Minibinder variants against a bacterial toxin

Target, a bacterial toxin (possibly one domain of it): MTRIIVKELIWDRVNLEHIKKHNVSKEEAEEAKNFILHWKTHTKRYLVVSRVGSRLISMVLNRKSTGKYYPVTARDSGKNERRRAYDKEKKQNS

Starting binder: MSRAERREMLETYRGWLRDALADFKRVAADPRASGESRAKLLELVRMIEADIRLIDREIEALS

Modelled complex:
Amino acid sequence: MTRIIVKELIWDRVNLEHIKKHNVSKEEAEEAKNFILHWKTHTKRYLVVSRVGSRLISMVLNRKSTGKYYPVTARDSGKNERRRAYDKEKKQNS
Amino acid sequence: MSRAERREMLETYRGWLRDALADFKRVAADPRASGESRAKLLELVRMIEADIRLIDREIEALS
Repeated sequence: MTRIIVKELIWDRVNLEHIKKHNVSKEEAEEAKNFILHWKTHTKRYLVVSRVGSRLISMVLNRKSTGKYYPVTARDSGKNERRRAYDKEKKQNS
Repeated sequence: MSRAERREMLETYRGWLRDALADFKRVAADPRASGESRAKLLELVRMIEADIRLIDREIEALS
């Protein structure tokens, strides 16, 4: 799995309003930059999964340049993502 | 990852992209949006639509 590093999230009114519909604040999304899982889905799109407090949050990121990503969406993780995150965390705690 | 797990992940991801796309299209269609803002948003819409087409093909290949 290729490691990416998210240095900056690029925000506009559109993506901020979109993530609010999923009860994700800008602050929570900024914390989600420190993900526990990621994978490349397409040429410049990445899915990251992050533990933020008690939540597991998934973000779809569009790479704009090195270290700079535009959040397309952010929301509570789905079943597959949650299972993978739990397995990763269990392995770390064993 | 199993084929079934990959397909489920792709189906979930496609749903998330479709949801975001609906919002971006609605904002892009707003006549009050500036021409520059609309153009940038429409480019994002085009990229997401292309992503969905690729996802559709991959799901079909896994079926």

All structures and effects here are computational predictions, with no experiment to confirm them.

Design 1. The starting binder takes two mutations, I to L at position 48 and I to S at position 55. The modelled interface improves, and this design becomes the reference. On the binder's second helix, L48 rests against target V72, which I48 hardly reached, and S55 replaces a nonpolar contact with target H42 by a hydrogen bond. A better hydrophobic fit or a polar partner for the histidine could each help, and their shares cannot be separated.

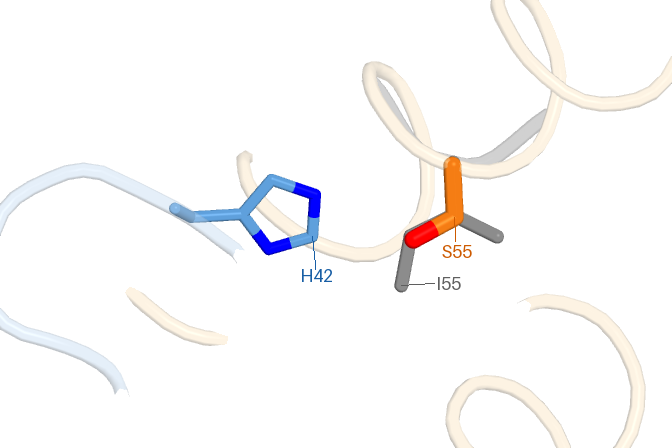
I to S at position 55 beside target H42, with the old side chain gray, the new one orange and the target blue. The close-ups each come from a single predicted structure, whose polar contacts are dashed; the description keeps to bonds found in a majority of the models.

Design 2. F to V at position 24 is paired with M to V at position 47. This is predicted to weaken binding, so the reference stands. The F24 ring, on the binder's first helix, lies against target V14, H18 and V72, whereas valine only grazes V14. Binder position 47 makes little contact either way, so losing the ring is the likelier cause.

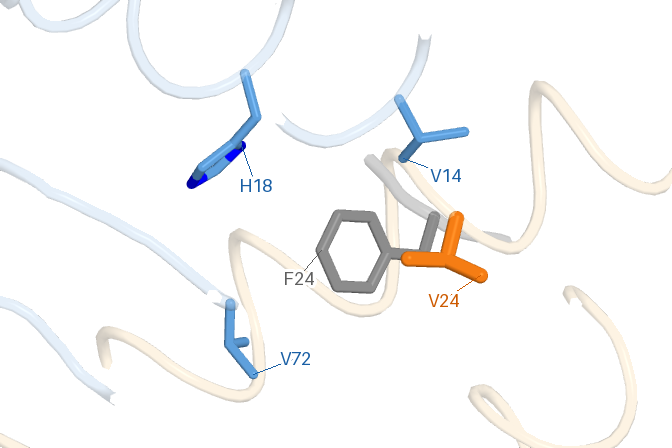
F to V at position 24, with target V14, H18 and V72.

Design 3. With A to L at position 20 and D to L at position 51, the modelled interface deteriorates sharply, and neither is kept. Binder L20 adds contact with target T73. L51 still meets target H42 but cannot keep the salt bridge to target R45, and hydrogen bonds from binder Y13 and D19 also disappear. The lost charge pair, crowding at position 20, or both may be responsible.

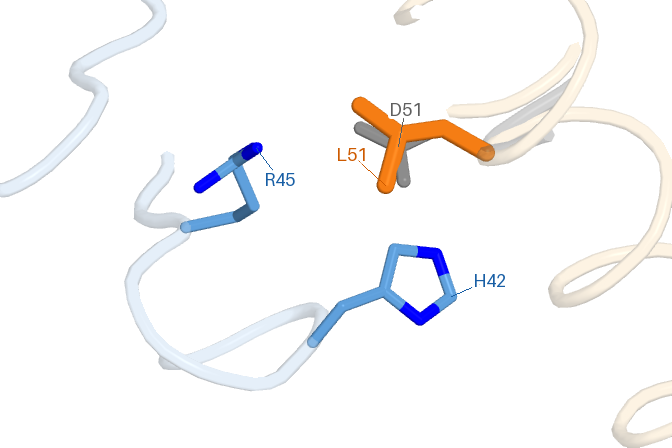
D to L at position 51, with target H42 and R45.

Design 4. Y to L at position 13 leaves predicted binding about the same, and the reference keeps tyrosine. Binder Y13 hydrogen bonds to target T41 and H42 and touches V60, while leucine retains only nonpolar contact with T41. Those bonds may be dispensable, or offset by new contacts such as a backbone hydrogen bond between binder D51 and target H42.

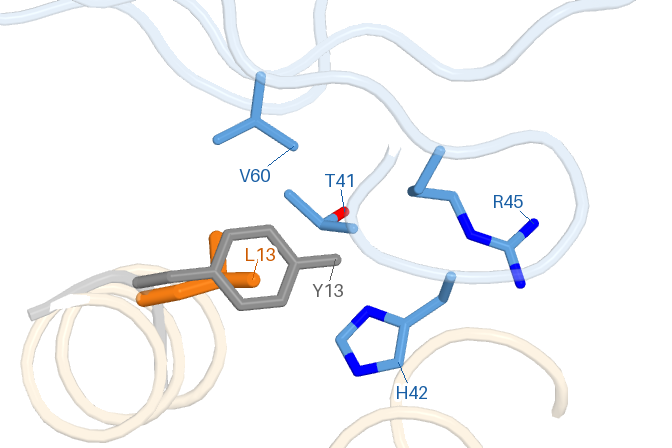
Y to L at position 13, with target T41, H42, R45 and V60.

Design 5. The mutations are M to F at position 9 and D to T at position 51. They are expected to reduce affinity and are dropped. Binder F9 covers target W39 and L47 as methionine does, while T51 offers target R45 a neutral hydrogen bond in place of a salt bridge. Together with design 3, this suggests that the charge at position 51 matters, though neither design isolates it.

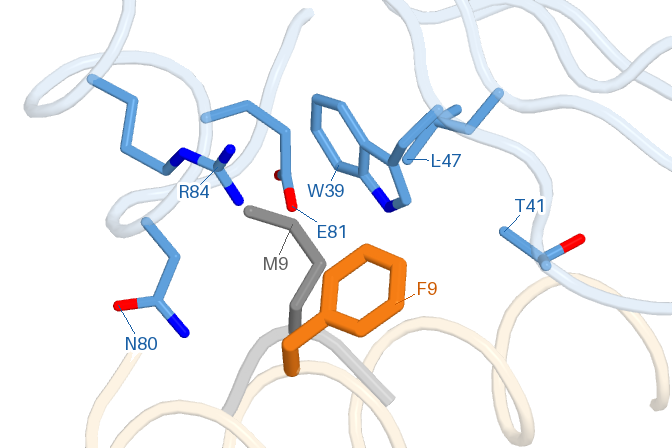
M to F at position 9, with target residues including W39, T41 and L47.

Design 6. W to Y at position 16 is predicted to strengthen binding and gives the new reference. Tyrosine preserves the contacts with target L47, S58 and R75, adds V60, and hydrogen bonds to target E81 and the G78 backbone. The smaller ring may sit more easily here, with its hydroxyl reaching polar groups at the edge of the site.

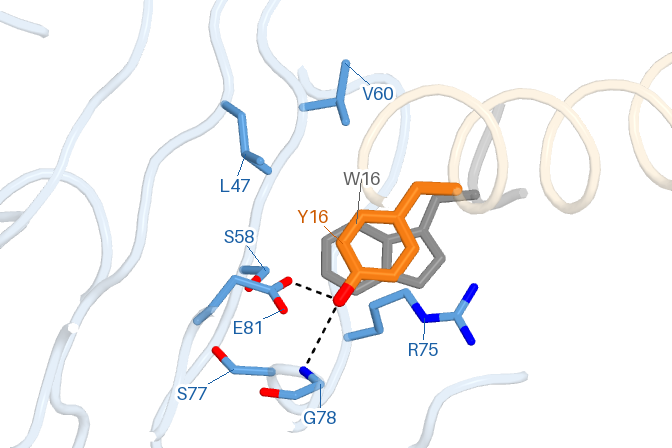
W to Y at position 16, with target L47, S58, V60, R75, G78 and E81.

Design 7. Y to L at position 16 comes with L to A at position 41. The result is expected to be a stronger binder, and both mutations enter the reference. Binder L16 gives up the tyrosine's hydrogen bonds but stays against target V60 and R75, and A41 largely withdraws from target V14. These losses do not explain the gain. The helices may settle differently, since binder T12, Y13 and L17 now reach target E81, L47 and V60, respectively.

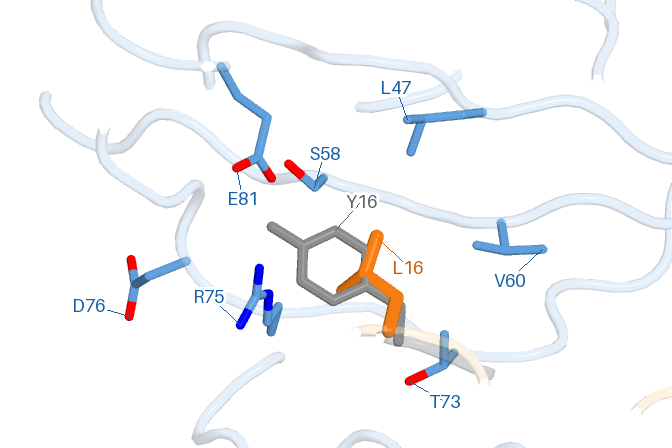
Y to L at position 16, with target residues including V60, R75 and E81.

Design 8. After S to A at position 37 and A to E at position 50, the modelled interface is essentially unchanged, and the reference stays. Binder residue 37 only skims the target as serine or alanine, and residue 50 has no lasting contact in either form, which probably accounts for the tolerance.

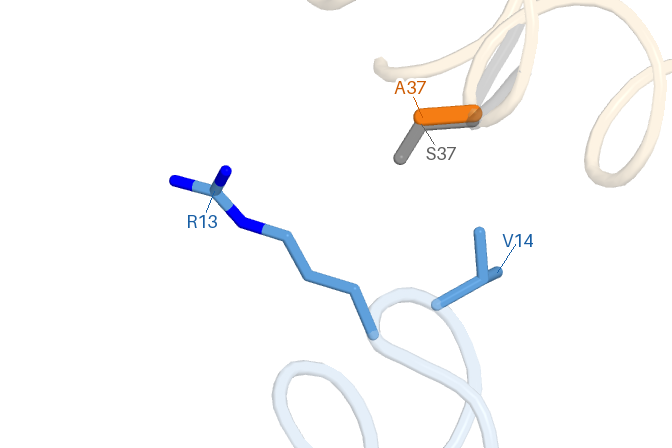
S to A at position 37, with target R13 and V14.

Design 9. A to Q at position 20 and S to V at position 37 are predicted to weaken binding and are set aside. Binder Q20 hydrogen bonds to target H18, T73 and the V72 backbone, and V37 leans on target R13 and V14. However, binder D19 loses its hydrogen bond to target H22, as in design 3. A larger residue at position 20 may disturb its neighbours even while adding contacts.

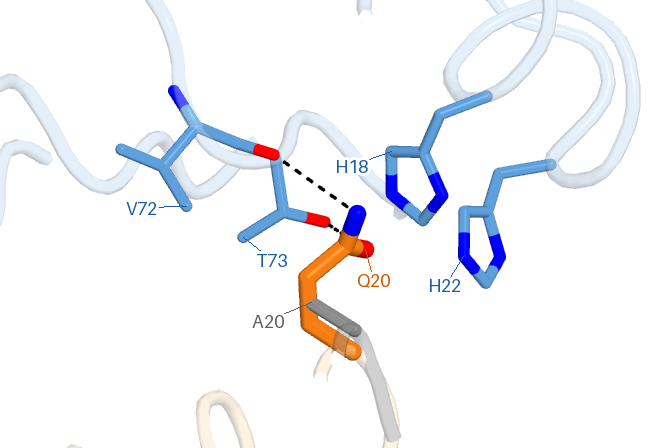
A to Q at position 20, with target H18, H22, V72 and T73.

Design 10. E to T at position 8 has little effect on expected affinity and is not adopted. Threonine stays in touch with target N80 but loses the salt bridges to target R83 and R84. Such pairs often add little when water competes for them, which may be the case here.

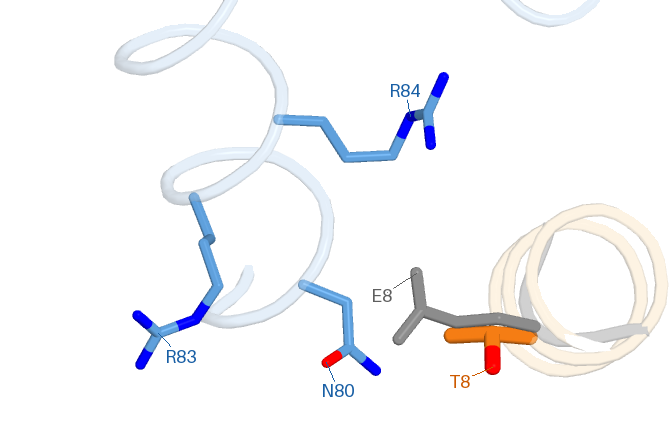
E to T at position 8, with target N80, R83 and R84.

Design 11. With S to D at position 37, predicted binding holds level and the reference remains. Aspartate comes up against target R13 and V14 and forms a salt bridge with the arginine. The cost of stripping water from the charges may cancel their attraction.

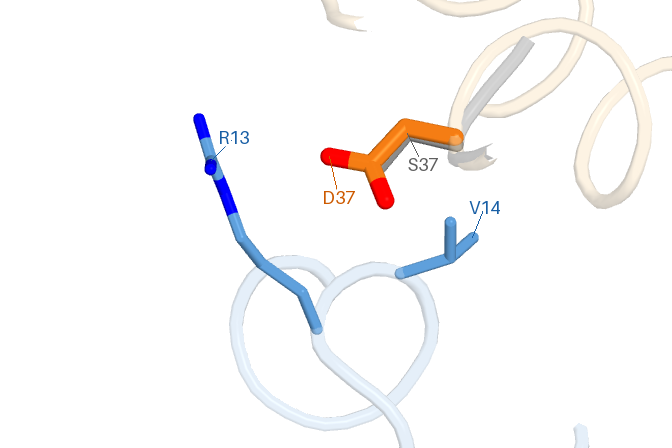
S to D at position 37, with target R13 and V14.

Design 12. E to D at position 8 is expected to give a comparable binder, so glutamate stays. The shorter acid still pairs with target R84 but no longer reaches N80 or R83. As in design 10, these contacts seem to contribute little.

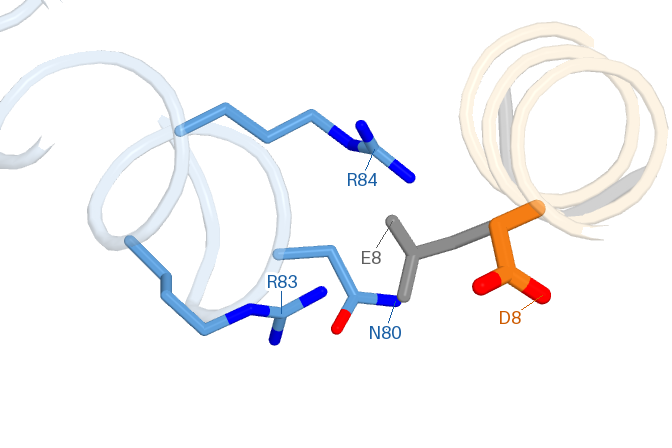
E to D at position 8, with target N80, R83 and R84.

Design 13. L to Y at position 16 is combined with D to E at position 19. Predicted affinity hardly moves, and neither is carried forward. Tyrosine regains its hydrogen bonds to target G78 and E81, while binder E19 keeps the bond to target H22 and adds a salt bridge to R75. Binder A20 loses contact with target T73, so the added polar contacts may come at some cost in fit.

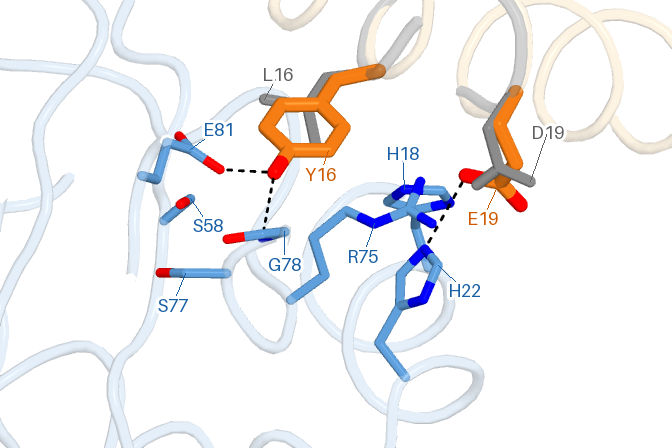
L to Y at position 16 and D to E at position 19, with target residues including H22, R75, G78 and E81.

Design 14. The binder takes L to P at position 44 and L to E at position 48. The modelled interface deteriorates, and the reference keeps both leucines. Proline loses the contact with target Y70 and, lacking a backbone amide hydrogen, may distort the second helix. Binder E48 gains a salt bridge to target R45 but puts a charge against nonpolar target V72. Either mutation could account for the decline.

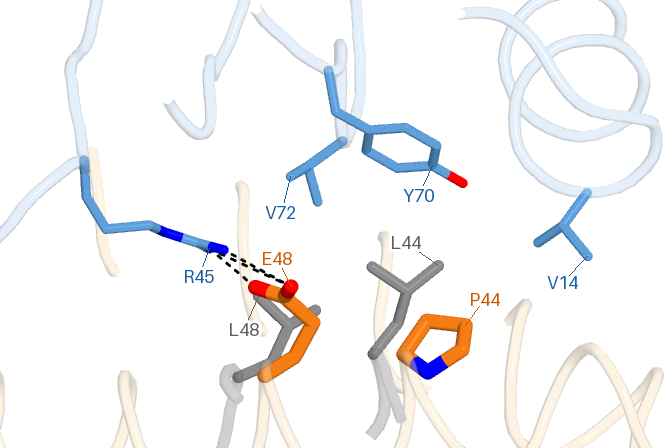
L to P at position 44 and L to E at position 48, with target V14, R45, Y70 and V72.

Design 15. R to K at position 6 and E to N at position 43 leave predicted binding much as it is, and are not retained. Lysine loses the arginine's hydrogen bonds to the backbone of target K40 and T41, while binder residue 43 has little contact to lose. New interactions, including a salt bridge from binder K40 to target D12, may compensate.

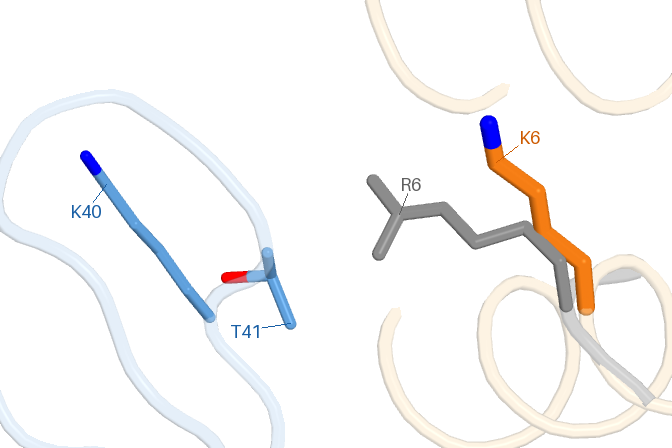
R to K at position 6, with target K40 and T41.

Design 16. L to K at position 10 and L to K at position 16 are expected to reduce affinity greatly, and the reference stands. The binder adopts a different pose, with its K16 against target Y70 instead of V60 and R75. Binder K10 pairs with target E17 but lies near the like charge of target K21. In the original pose, a lysine at position 16 would face a nonpolar valine and a positive arginine, a plausible though unisolated cause of the move.

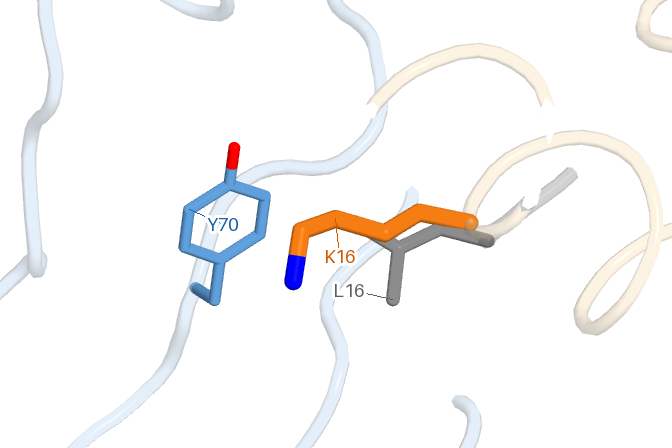
L to K at position 16, with target Y70 and the old binder laid onto the new pose.

Design 17. S to Q at position 55 makes no clear difference to predicted binding, so serine stays. Glutamine hydrogen bonds to the backbone of target T41 instead of to H42, and binder R6 loses its bonds to the target backbone. Either polar side chain appears acceptable here.

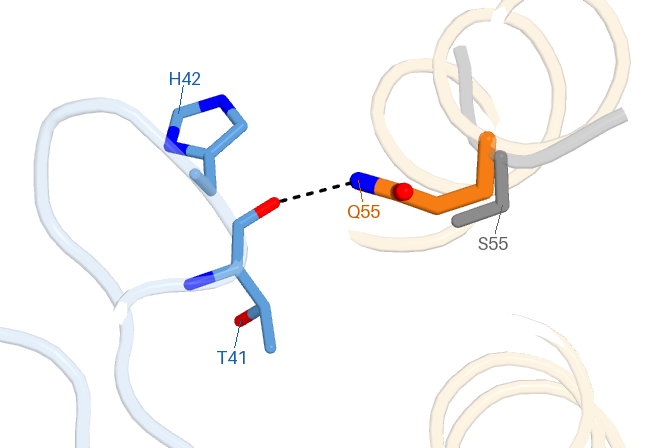
S to Q at position 55, with target T41 and H42.

Design 18. L to Y at position 16, on its own, leaves expected affinity about the same, and the reference keeps leucine. The hydrogen bonds to target G78 and E81 return, while binder A20 again loses target T73. With the two residues comparable in this background, the gain in design 7 may owe more to alanine at position 41. The similar outcome of design 13 also suggests that either acid serves at position 19.

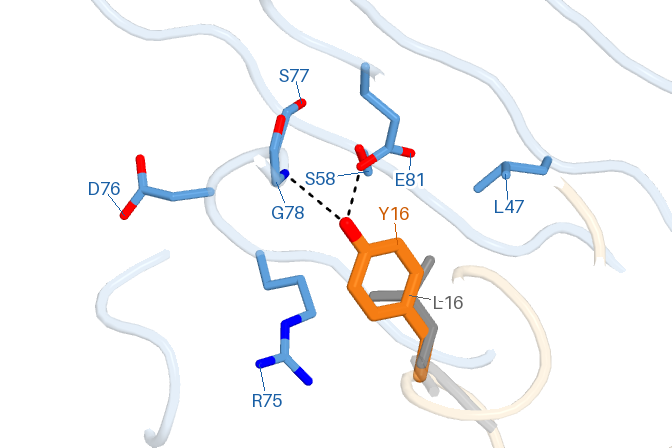
L to Y at position 16, with target L47, S58, R75, G78 and E81.

The best overall is design 7, which has a confidently modelled interface and is expected to be a much stronger binder than the start. It carries W to L at position 16, L to A at position 41, I to L at position 48 and I to S at position 55.

Final binder: MSRAERREMLETYRGLLRDALADFKRVAADPRASGESRAKALELVRMLEADIRLSDREIEALS

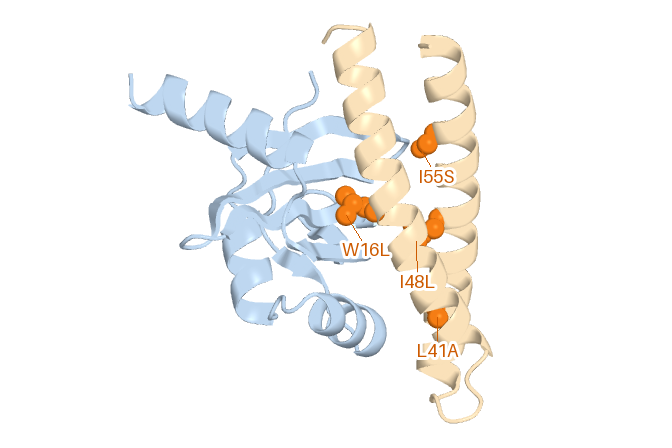
The final complex, with the target pale blue, the binder pale orange and side chains that differ from the start as orange spheres.

The predictions favor a binder whose two helices lay a hydrophobic face across target V14, L47, V60, Y70 and V72. On the first helix, that means leucine or tyrosine at position 16, a small residue such as alanine at 20, and a large ring such as phenylalanine at 24. On the second, it means leucines at 44 and 48, with alanine at 41. Around this face, the favored polar residues are an acid at 51 for target R45, an acid at 19 for target H22, and serine or glutamine at 55 near target T41 and H42. Binder positions 6, 8, 13, 37, 43 and 50 accept at least some substitution with little predicted effect.

The predictions prefer tyrosine to tryptophan at position 16. From paired mutations, and so less certainly, they argue against lysines at 10 and 16, bulk at 20, a small residue at 24, proline at 44, a charge at 48 and loss of the acid at 51. Added hydrogen bonds and salt bridges do not reliably raise predicted affinity, and the fit of the hydrophobic face appears to matter more.